An asparagine between an isoleucine and a proline marks the target's site, in a loop where its amide can both give and accept hydrogen bonds. The target is a HIT domain-containing protein from Bacillota, possibly just one domain of it, and the binder is an 88-residue minibinder.

Target sequence: MKCIFCSCIETSQILAETDHFILVYDINPIQKGHLLIISKQHYENIREVPKQVLVELILLEQQVTEIIETNFDVLGVTVMQNNGRVMDEGTHFHVHIIPRYTDDCFWANQKVKQHELLQEQLSHYLKEQLHPGFQ

Starting binder sequence: GYEGLSKKEKKKESRKILRAFKKEAKAILKDKKKTAEEKDDDLQEAGRDAQTELREVGSDTKAAFEQWRIRRKANKEVEKAMKREAKQ

That asparagine is the target's N28. The site also includes a largely nonpolar patch around I4 and C8, the basic K32, and the acidic E10, D88 and E89. The binder meets them with its second and third helices.

All structures here are computed, and each change in binding reflects how a structure prediction model rates the variant's interface, not a measurement. Every round mutates the working design, the best so far, and is compared with it.

## Round 1: A64V

What does A64V, in the binder's third helix, do?

Prediction: The variant is expected to be a weaker binder. Valine, like alanine, only grazes the target's I4 and E89. Nearby, the binder's F65 loses the target's K2 and C3, and its T61 shifts its packing from E89 to G90. The branched side chain may unsettle its neighbours, and A64 stays.

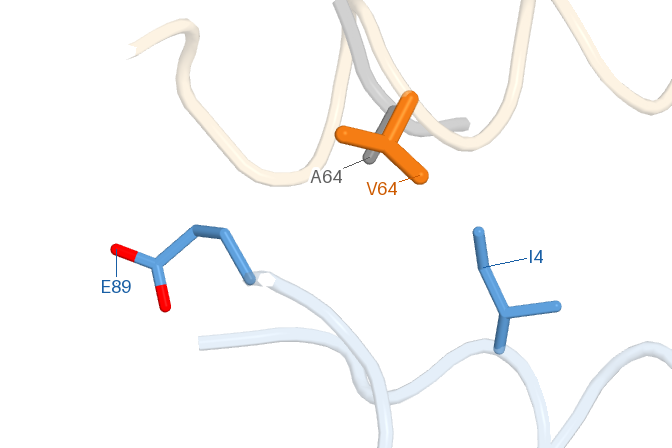
A64V near the target's I4 and E89, with the old side chain gray, the new one orange and target residues blue. In every panel, a dashed line is a polar contact in that particular model; the text follows the consensus of the predictions, so the two can differ.

## Round 2: Q44R and Q67F

How does the binder fare with Q44R in its second helix and Q67F in its third?

Prediction: The pair brings a gain, and both mutations enter the working design. R44 keeps the glutamine's contact with the target's P29 and also lies against K32, despite their like charges. F67 rests against the target's N28, which Q67 hardly reaches. The binder's G47 backbone and Q51 gain hydrogen bonds to N28, while its D40 loses a salt bridge to K32. A closer fit around this loop may explain the gain, but neither mutation can take the credit alone.

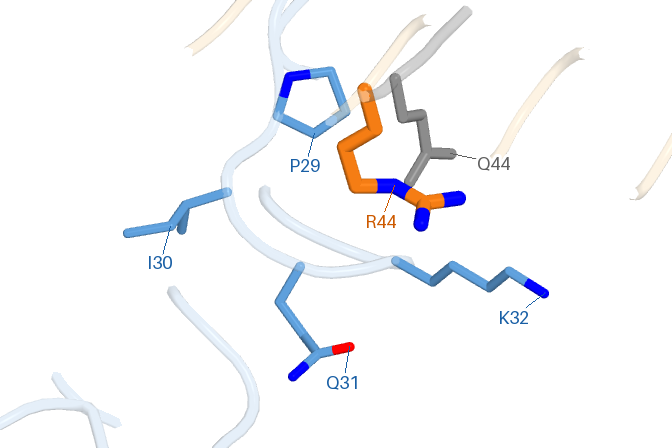
Q44R beside the target's P29, I30, Q31 and K32.

## Round 3: R55I and F67G

What follows from R55I in the second helix together with F67G in the third?

Prediction: This variant binds far worse, and the model cannot place it with confidence. In the working design, R55 forms a salt bridge with the target's D88, and F67 covers N28. Isoleucine has no charge and glycine no side chain, so either could be responsible. Both are dropped.

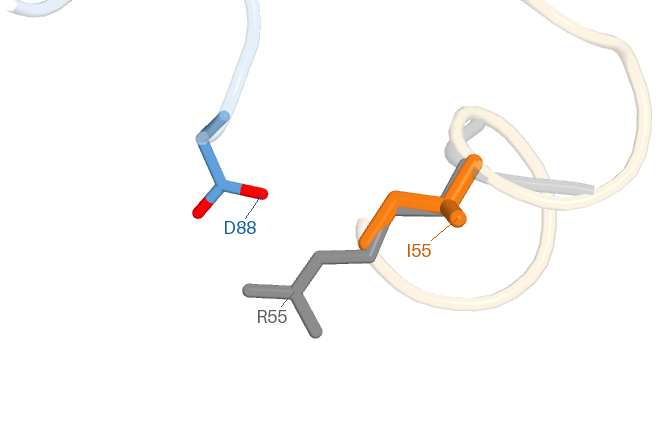
R55I near the target's D88, with the variant laid onto the earlier design's pose.

## Round 4: F65M

How does F65M, in the third helix, compare?

Prediction: It comes out behind. The phenylalanine ring spans the target's K2, C3, I4 and C8. Methionine keeps the others but misses C8, as does the binder's W68 in this variant. A broad ring seems to fill this patch better than a flexible chain, so F65 remains.

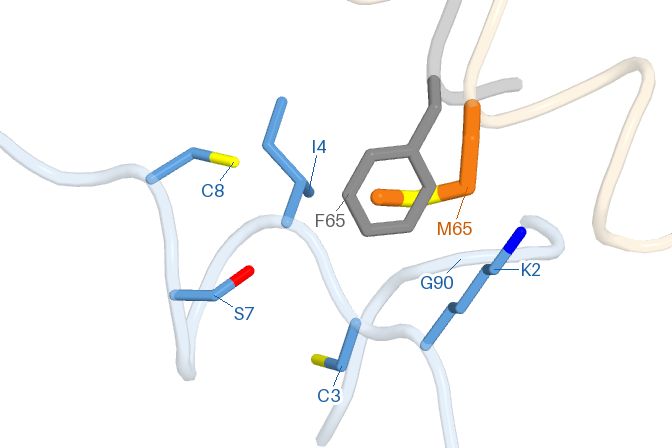
F65M among the target's K2, C3, I4, S7, C8 and G90.

## Round 5: K76M

What is the effect of K76M, farther along the third helix?

Prediction: Binding is about the same. The lysine's salt bridge with the target's E10 disappears, and methionine finds no lasting contact. That charge pair apparently adds little here, perhaps because the binder's R72 also reaches E10. The working design keeps K76.

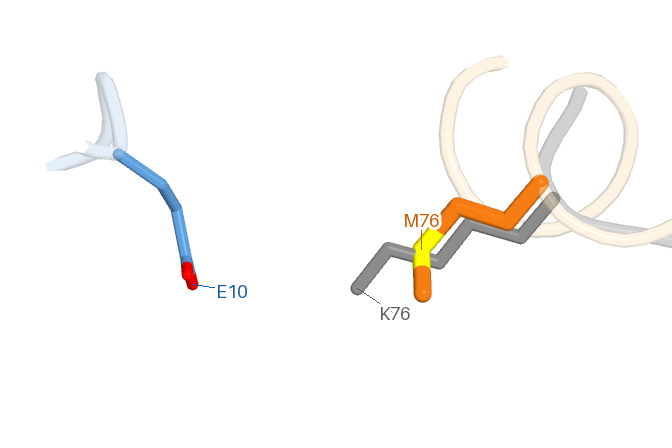
K76M near the target's E10.

## Round 6: R48Y and N75D

What happens with R48Y in the second helix and N75D in the third?

Prediction: The result is a large loss, with no reliable binding pose. Before the mutations, R48 lies against the target's N28 and I30 and hydrogen-bonds to the N28 backbone, while N75 bonds to the backbone of I27. A rigid tyrosine may fit poorly, and aspartate lacks asparagine's hydrogen-bond donor. The effects cannot be separated, and neither mutation is kept.

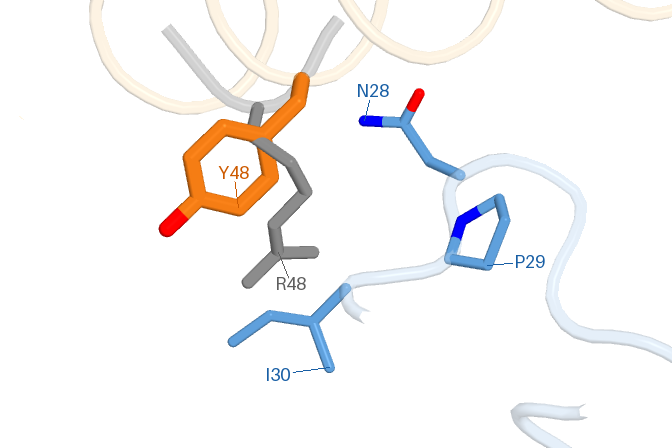
R48Y beside the target's N28, P29 and I30.

## Round 7: R71F

Where does R71F, in the third helix, leave the binder?

Prediction: It falls far behind, and the model finds no convincing placement. R71 runs along the target's I27 and N28 and hydrogen-bonds to N28. Phenylalanine offers nonpolar surface but probably cannot replace that mix of flexible reach and polar tip. R71 stays.

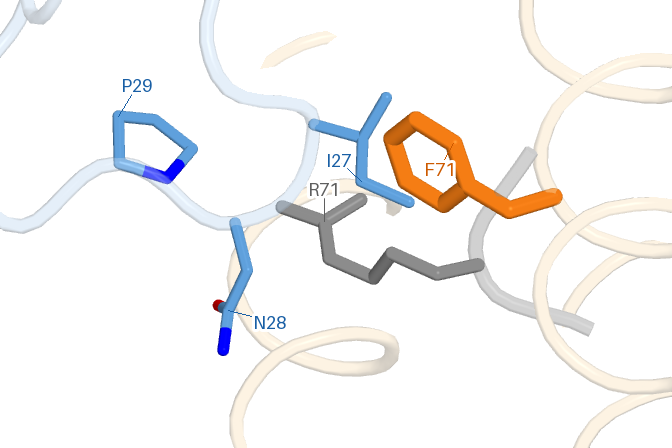
R71F beside the target's I27, N28 and P29.

## Round 8: S59Y

What about S59Y, in the loop between the binder's second and third helices?

Prediction: This variant is expected to be a stronger binder and becomes the working design. Serine scarcely reaches the target's E89, whereas tyrosine leans against it and hydrogen-bonds to D88. A long ring tipped with a hydroxyl seems well matched to this acidic loop. Elsewhere, the binder's R72 gains a bond to the backbone of the target's C8.

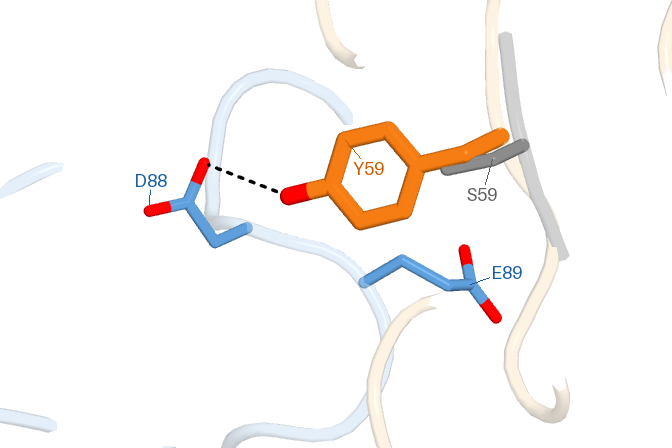
S59Y beside the target's D88 and E89.

## Round 9: R44G and D60N

How do R44G in the second helix and D60N in the loop work out?

Prediction: Together they bind worse. Glycine gives up the arginine's contacts with the target's P29, Q31 and K32 and only brushes N28. Position 60 stays at the fringe of E89 with either residue, but the binder's Y59 loses its bond to D88. Lost packing at 44 is a plausible cause, though D60N may contribute. Neither is carried forward.

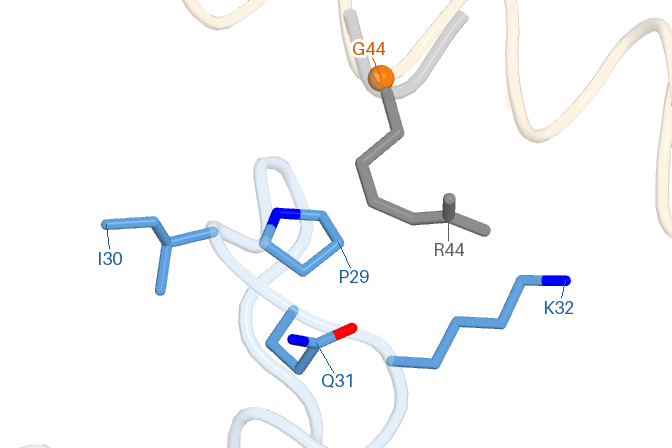
R44G near the target's P29, I30, Q31 and K32.

## Round 10: R55A

What does R55A do in the second helix?

Prediction: The variant is a far weaker binder, with no dependable pose. Alanine cannot make the arginine's salt bridge to the target's D88. With no other mutation present, this suggests that the charge pair anchors the interface, which also fits round 3. R55 is retained.

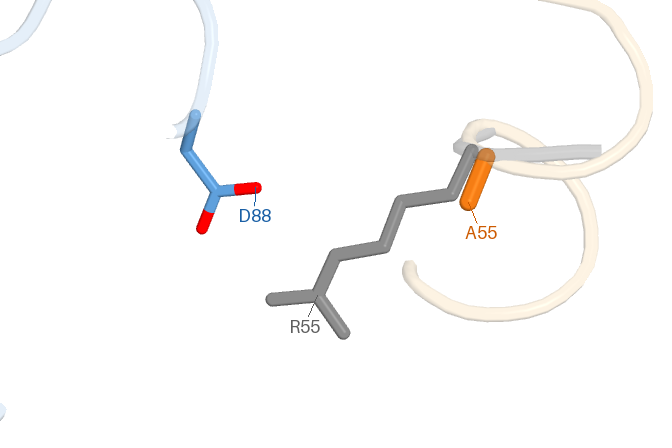
R55A near the target's D88, with the variant laid onto the earlier design's pose.

## Round 11: E37Q and D60R

What comes of E37Q in the second helix combined with D60R in the loop?

Prediction: The combination is a loss. E37 forms a salt bridge with the target's K32, which neutral glutamine only skims. R60 makes no salt bridge with the target's E89, remaining as marginal as the aspartate. The binder's Y59 also loses its bond to D88, and its A64 comes off E89. Either mutation could be at fault, and both are discarded.

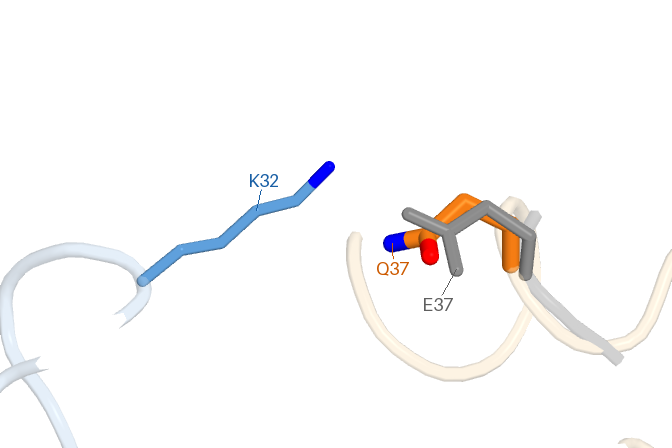
E37Q near the target's K32.

## Round 12: A64S and F67Y

How does the third helix take A64S with F67Y?

Prediction: The variant comes out far behind and cannot be docked with confidence. In the working design, A64 sits against the target's E89 and F67 against N28. Each mutation adds a hydroxyl, which may be costly in a close contact without a good partner. Which matters more is unknown, and neither is adopted.

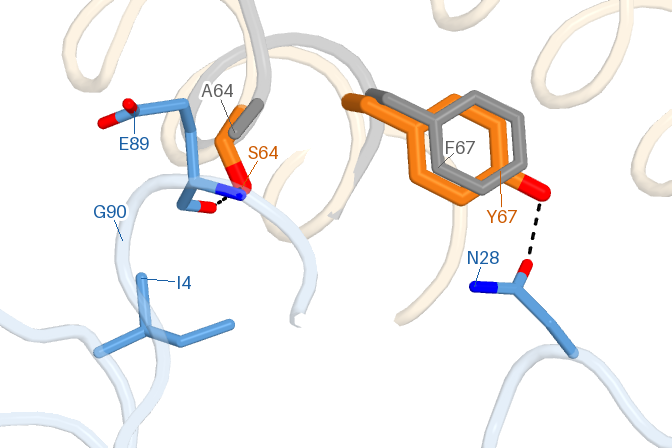
A64S and F67Y with the target's I4, N28, E89 and G90.

## Round 13: Y59K and F67H

What is the outcome of Y59K in the loop and F67H in the third helix?

Prediction: Binding is far worse. K59 trades the tyrosine's bond to the target's D88 for a salt bridge with E89 and a bond to the R85 backbone. H67 hydrogen-bonds to N28 where phenylalanine lies against it, and the binder's G47 and Q51 lose their own bonds to N28. The new polar links apparently do not repay the lost packing and bonds, so Y59 and F67 stay.

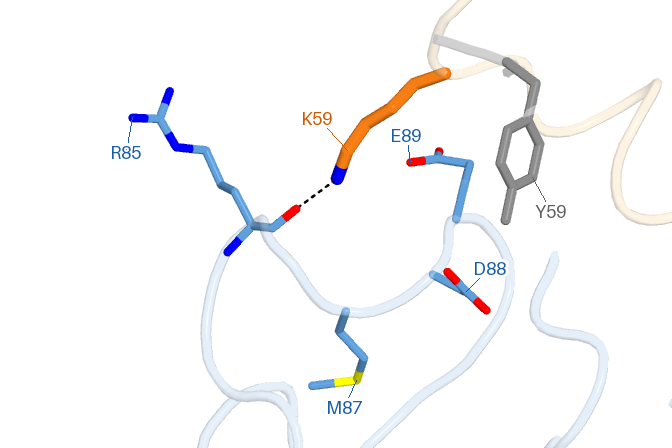
Y59K among the target's R85, M87, D88 and E89.

## Round 14: R71Y

How does R71Y fare in the third helix?

Prediction: It brings a large loss, and no trustworthy pose emerges. Unlike phenylalanine, tyrosine can donate a hydrogen bond, yet it too fails to replace arginine at the target's I27 and N28. The position probably depends on arginine's shape or charge, and R71 remains.

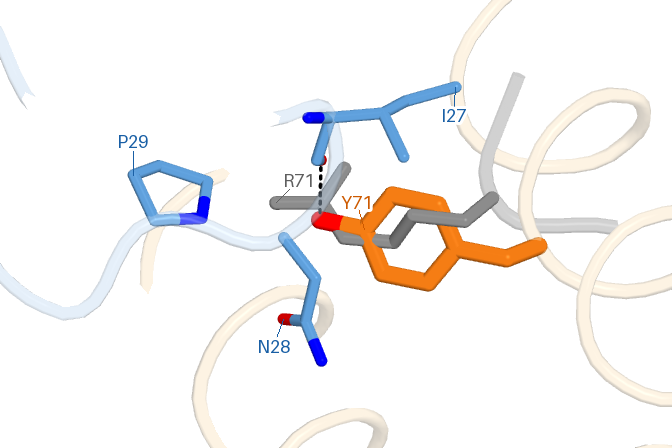
R71Y beside the target's I27, N28 and P29.

## Round 15: R44E

What does reversing a charge in the second helix with R44E do?

Prediction: The variant is expected to be a much weaker binder. Glutamate still touches the target's P29 and forms a salt bridge with K32, but loses the arginine's packing against Q31 and K32. The binder's D40 gains a bridge to K32 while its E37 loses one. Acids may be crowding around this lysine, though the contacts do not fully explain so large a drop. R44 is kept.

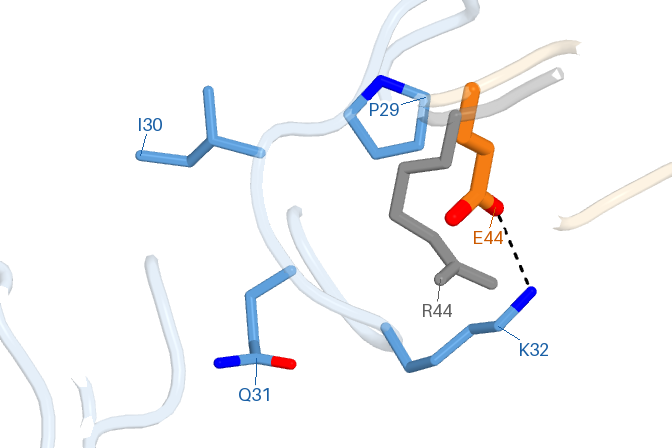
R44E beside the target's P29, I30, Q31 and K32.

## Round 16: A64S and F65R

What happens when the third helix carries A64S and F65R?

Prediction: This pair binds far worse. S64 swaps alanine's packing against the target's E89 for a bond to its backbone. R65 bonds to S7 and the K2 backbone and still meets I4, but abandons the ring's contacts with C3 and C8. Lost nonpolar cover would agree with round 4, although serine may share the blame. Both are dropped.

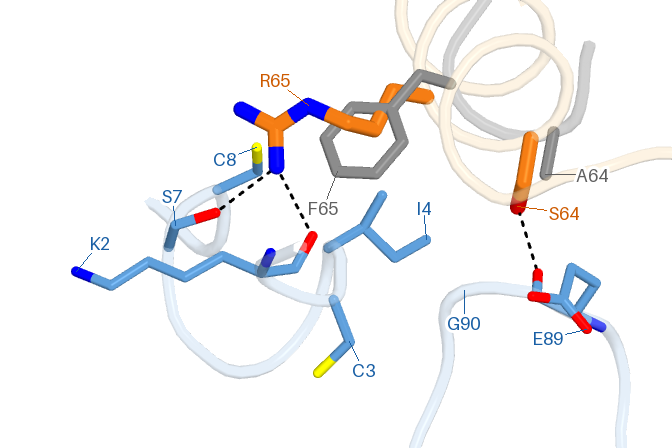
F65R and A64S with the target's K2, C3, I4, S7, C8, E89 and G90.

## Round 17: R48Q and R72V

How do R48Q in the second helix and R72V in the third compare?

Prediction: They come out ahead, and both join the working design. Q48 preserves the arginine's contacts with the target's P29 and I30 and adds a bond to the N28 backbone. V72 gives up a salt bridge with E10 and a bond to the C8 backbone, settling against I27 instead. A closer hold on the N28 loop may outweigh those losses, but neither mutation is tested alone.

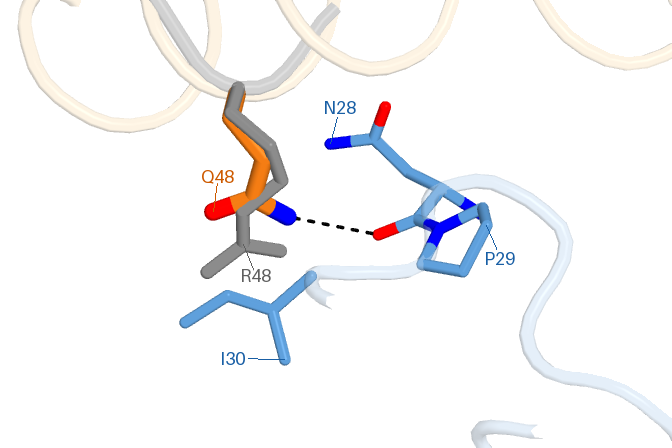
R48Q beside the target's N28, P29 and I30.

## Round 18: G47S and Y59W

What results from G47S in the second helix and Y59W in the loop?

Prediction: The variant falls far behind. S47 hydrogen-bonds to the target's N28, as the glycine backbone does, but the binder's neighbouring Q48 loses its bond to N28 and its contact with P29. Tryptophan lacks tyrosine's hydroxyl and makes only glancing contact with D88 and E89. Crowding at 47, a poor fit at 59, or both could explain this. Neither is kept.

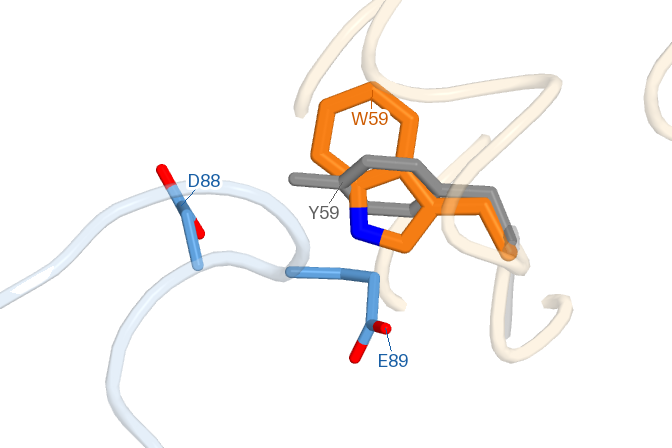
Y59W near the target's D88 and E89.

## The final design

The best design is the one from round 17, carrying Q44R, R48Q, S59Y, Q67F and R72V. It is predicted to bind far better than the start, with a confidently modelled interface.

Final binder sequence: GYEGLSKKEKKKESRKILRAFKKEAKAILKDKKKTAEEKDDDLREAGQDAQTELREVGYDTKAAFEFWRIRVKANKEVEKAMKREAKQ

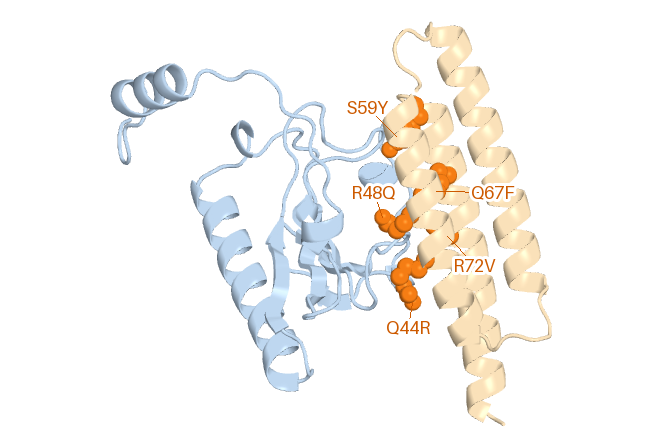
The whole final complex, with the target pale blue, the binder pale orange and side chains that differ from the start as orange spheres.

## What does this target want from a binder?

The predictions favor surrounding the target's N28 and its loop with both hydrogen bonds and close packing. The binder's G47, Q48, Q51, R71 and N75 supply the bonds, while R44, F67 and V72 add packing. Single mutations support arginine at 71 over either ring tried, and arginine at 44 over glutamate. The evidence for G47, Q48, F67, V72 and N75 comes only from paired mutations.

At the target's D88 and E89, the predictions favor arginine at binder position 55 for its salt bridge, tyrosine at 59 for its ring and hydroxyl, and a small alanine at 64. Over the target's I4 and C8 they favor a broad aromatic ring at 65, alongside the untested W68. The binder's E37 and D41 pair with the target's K32, while salt bridges to E10 look less important.

The changes to avoid are removing R55, putting a ring at 71, adding an acid at 44, and trading well-seated rings for polar side chains. An extra hydrogen bond or salt bridge does not by itself improve predicted binding here, especially when it costs packing.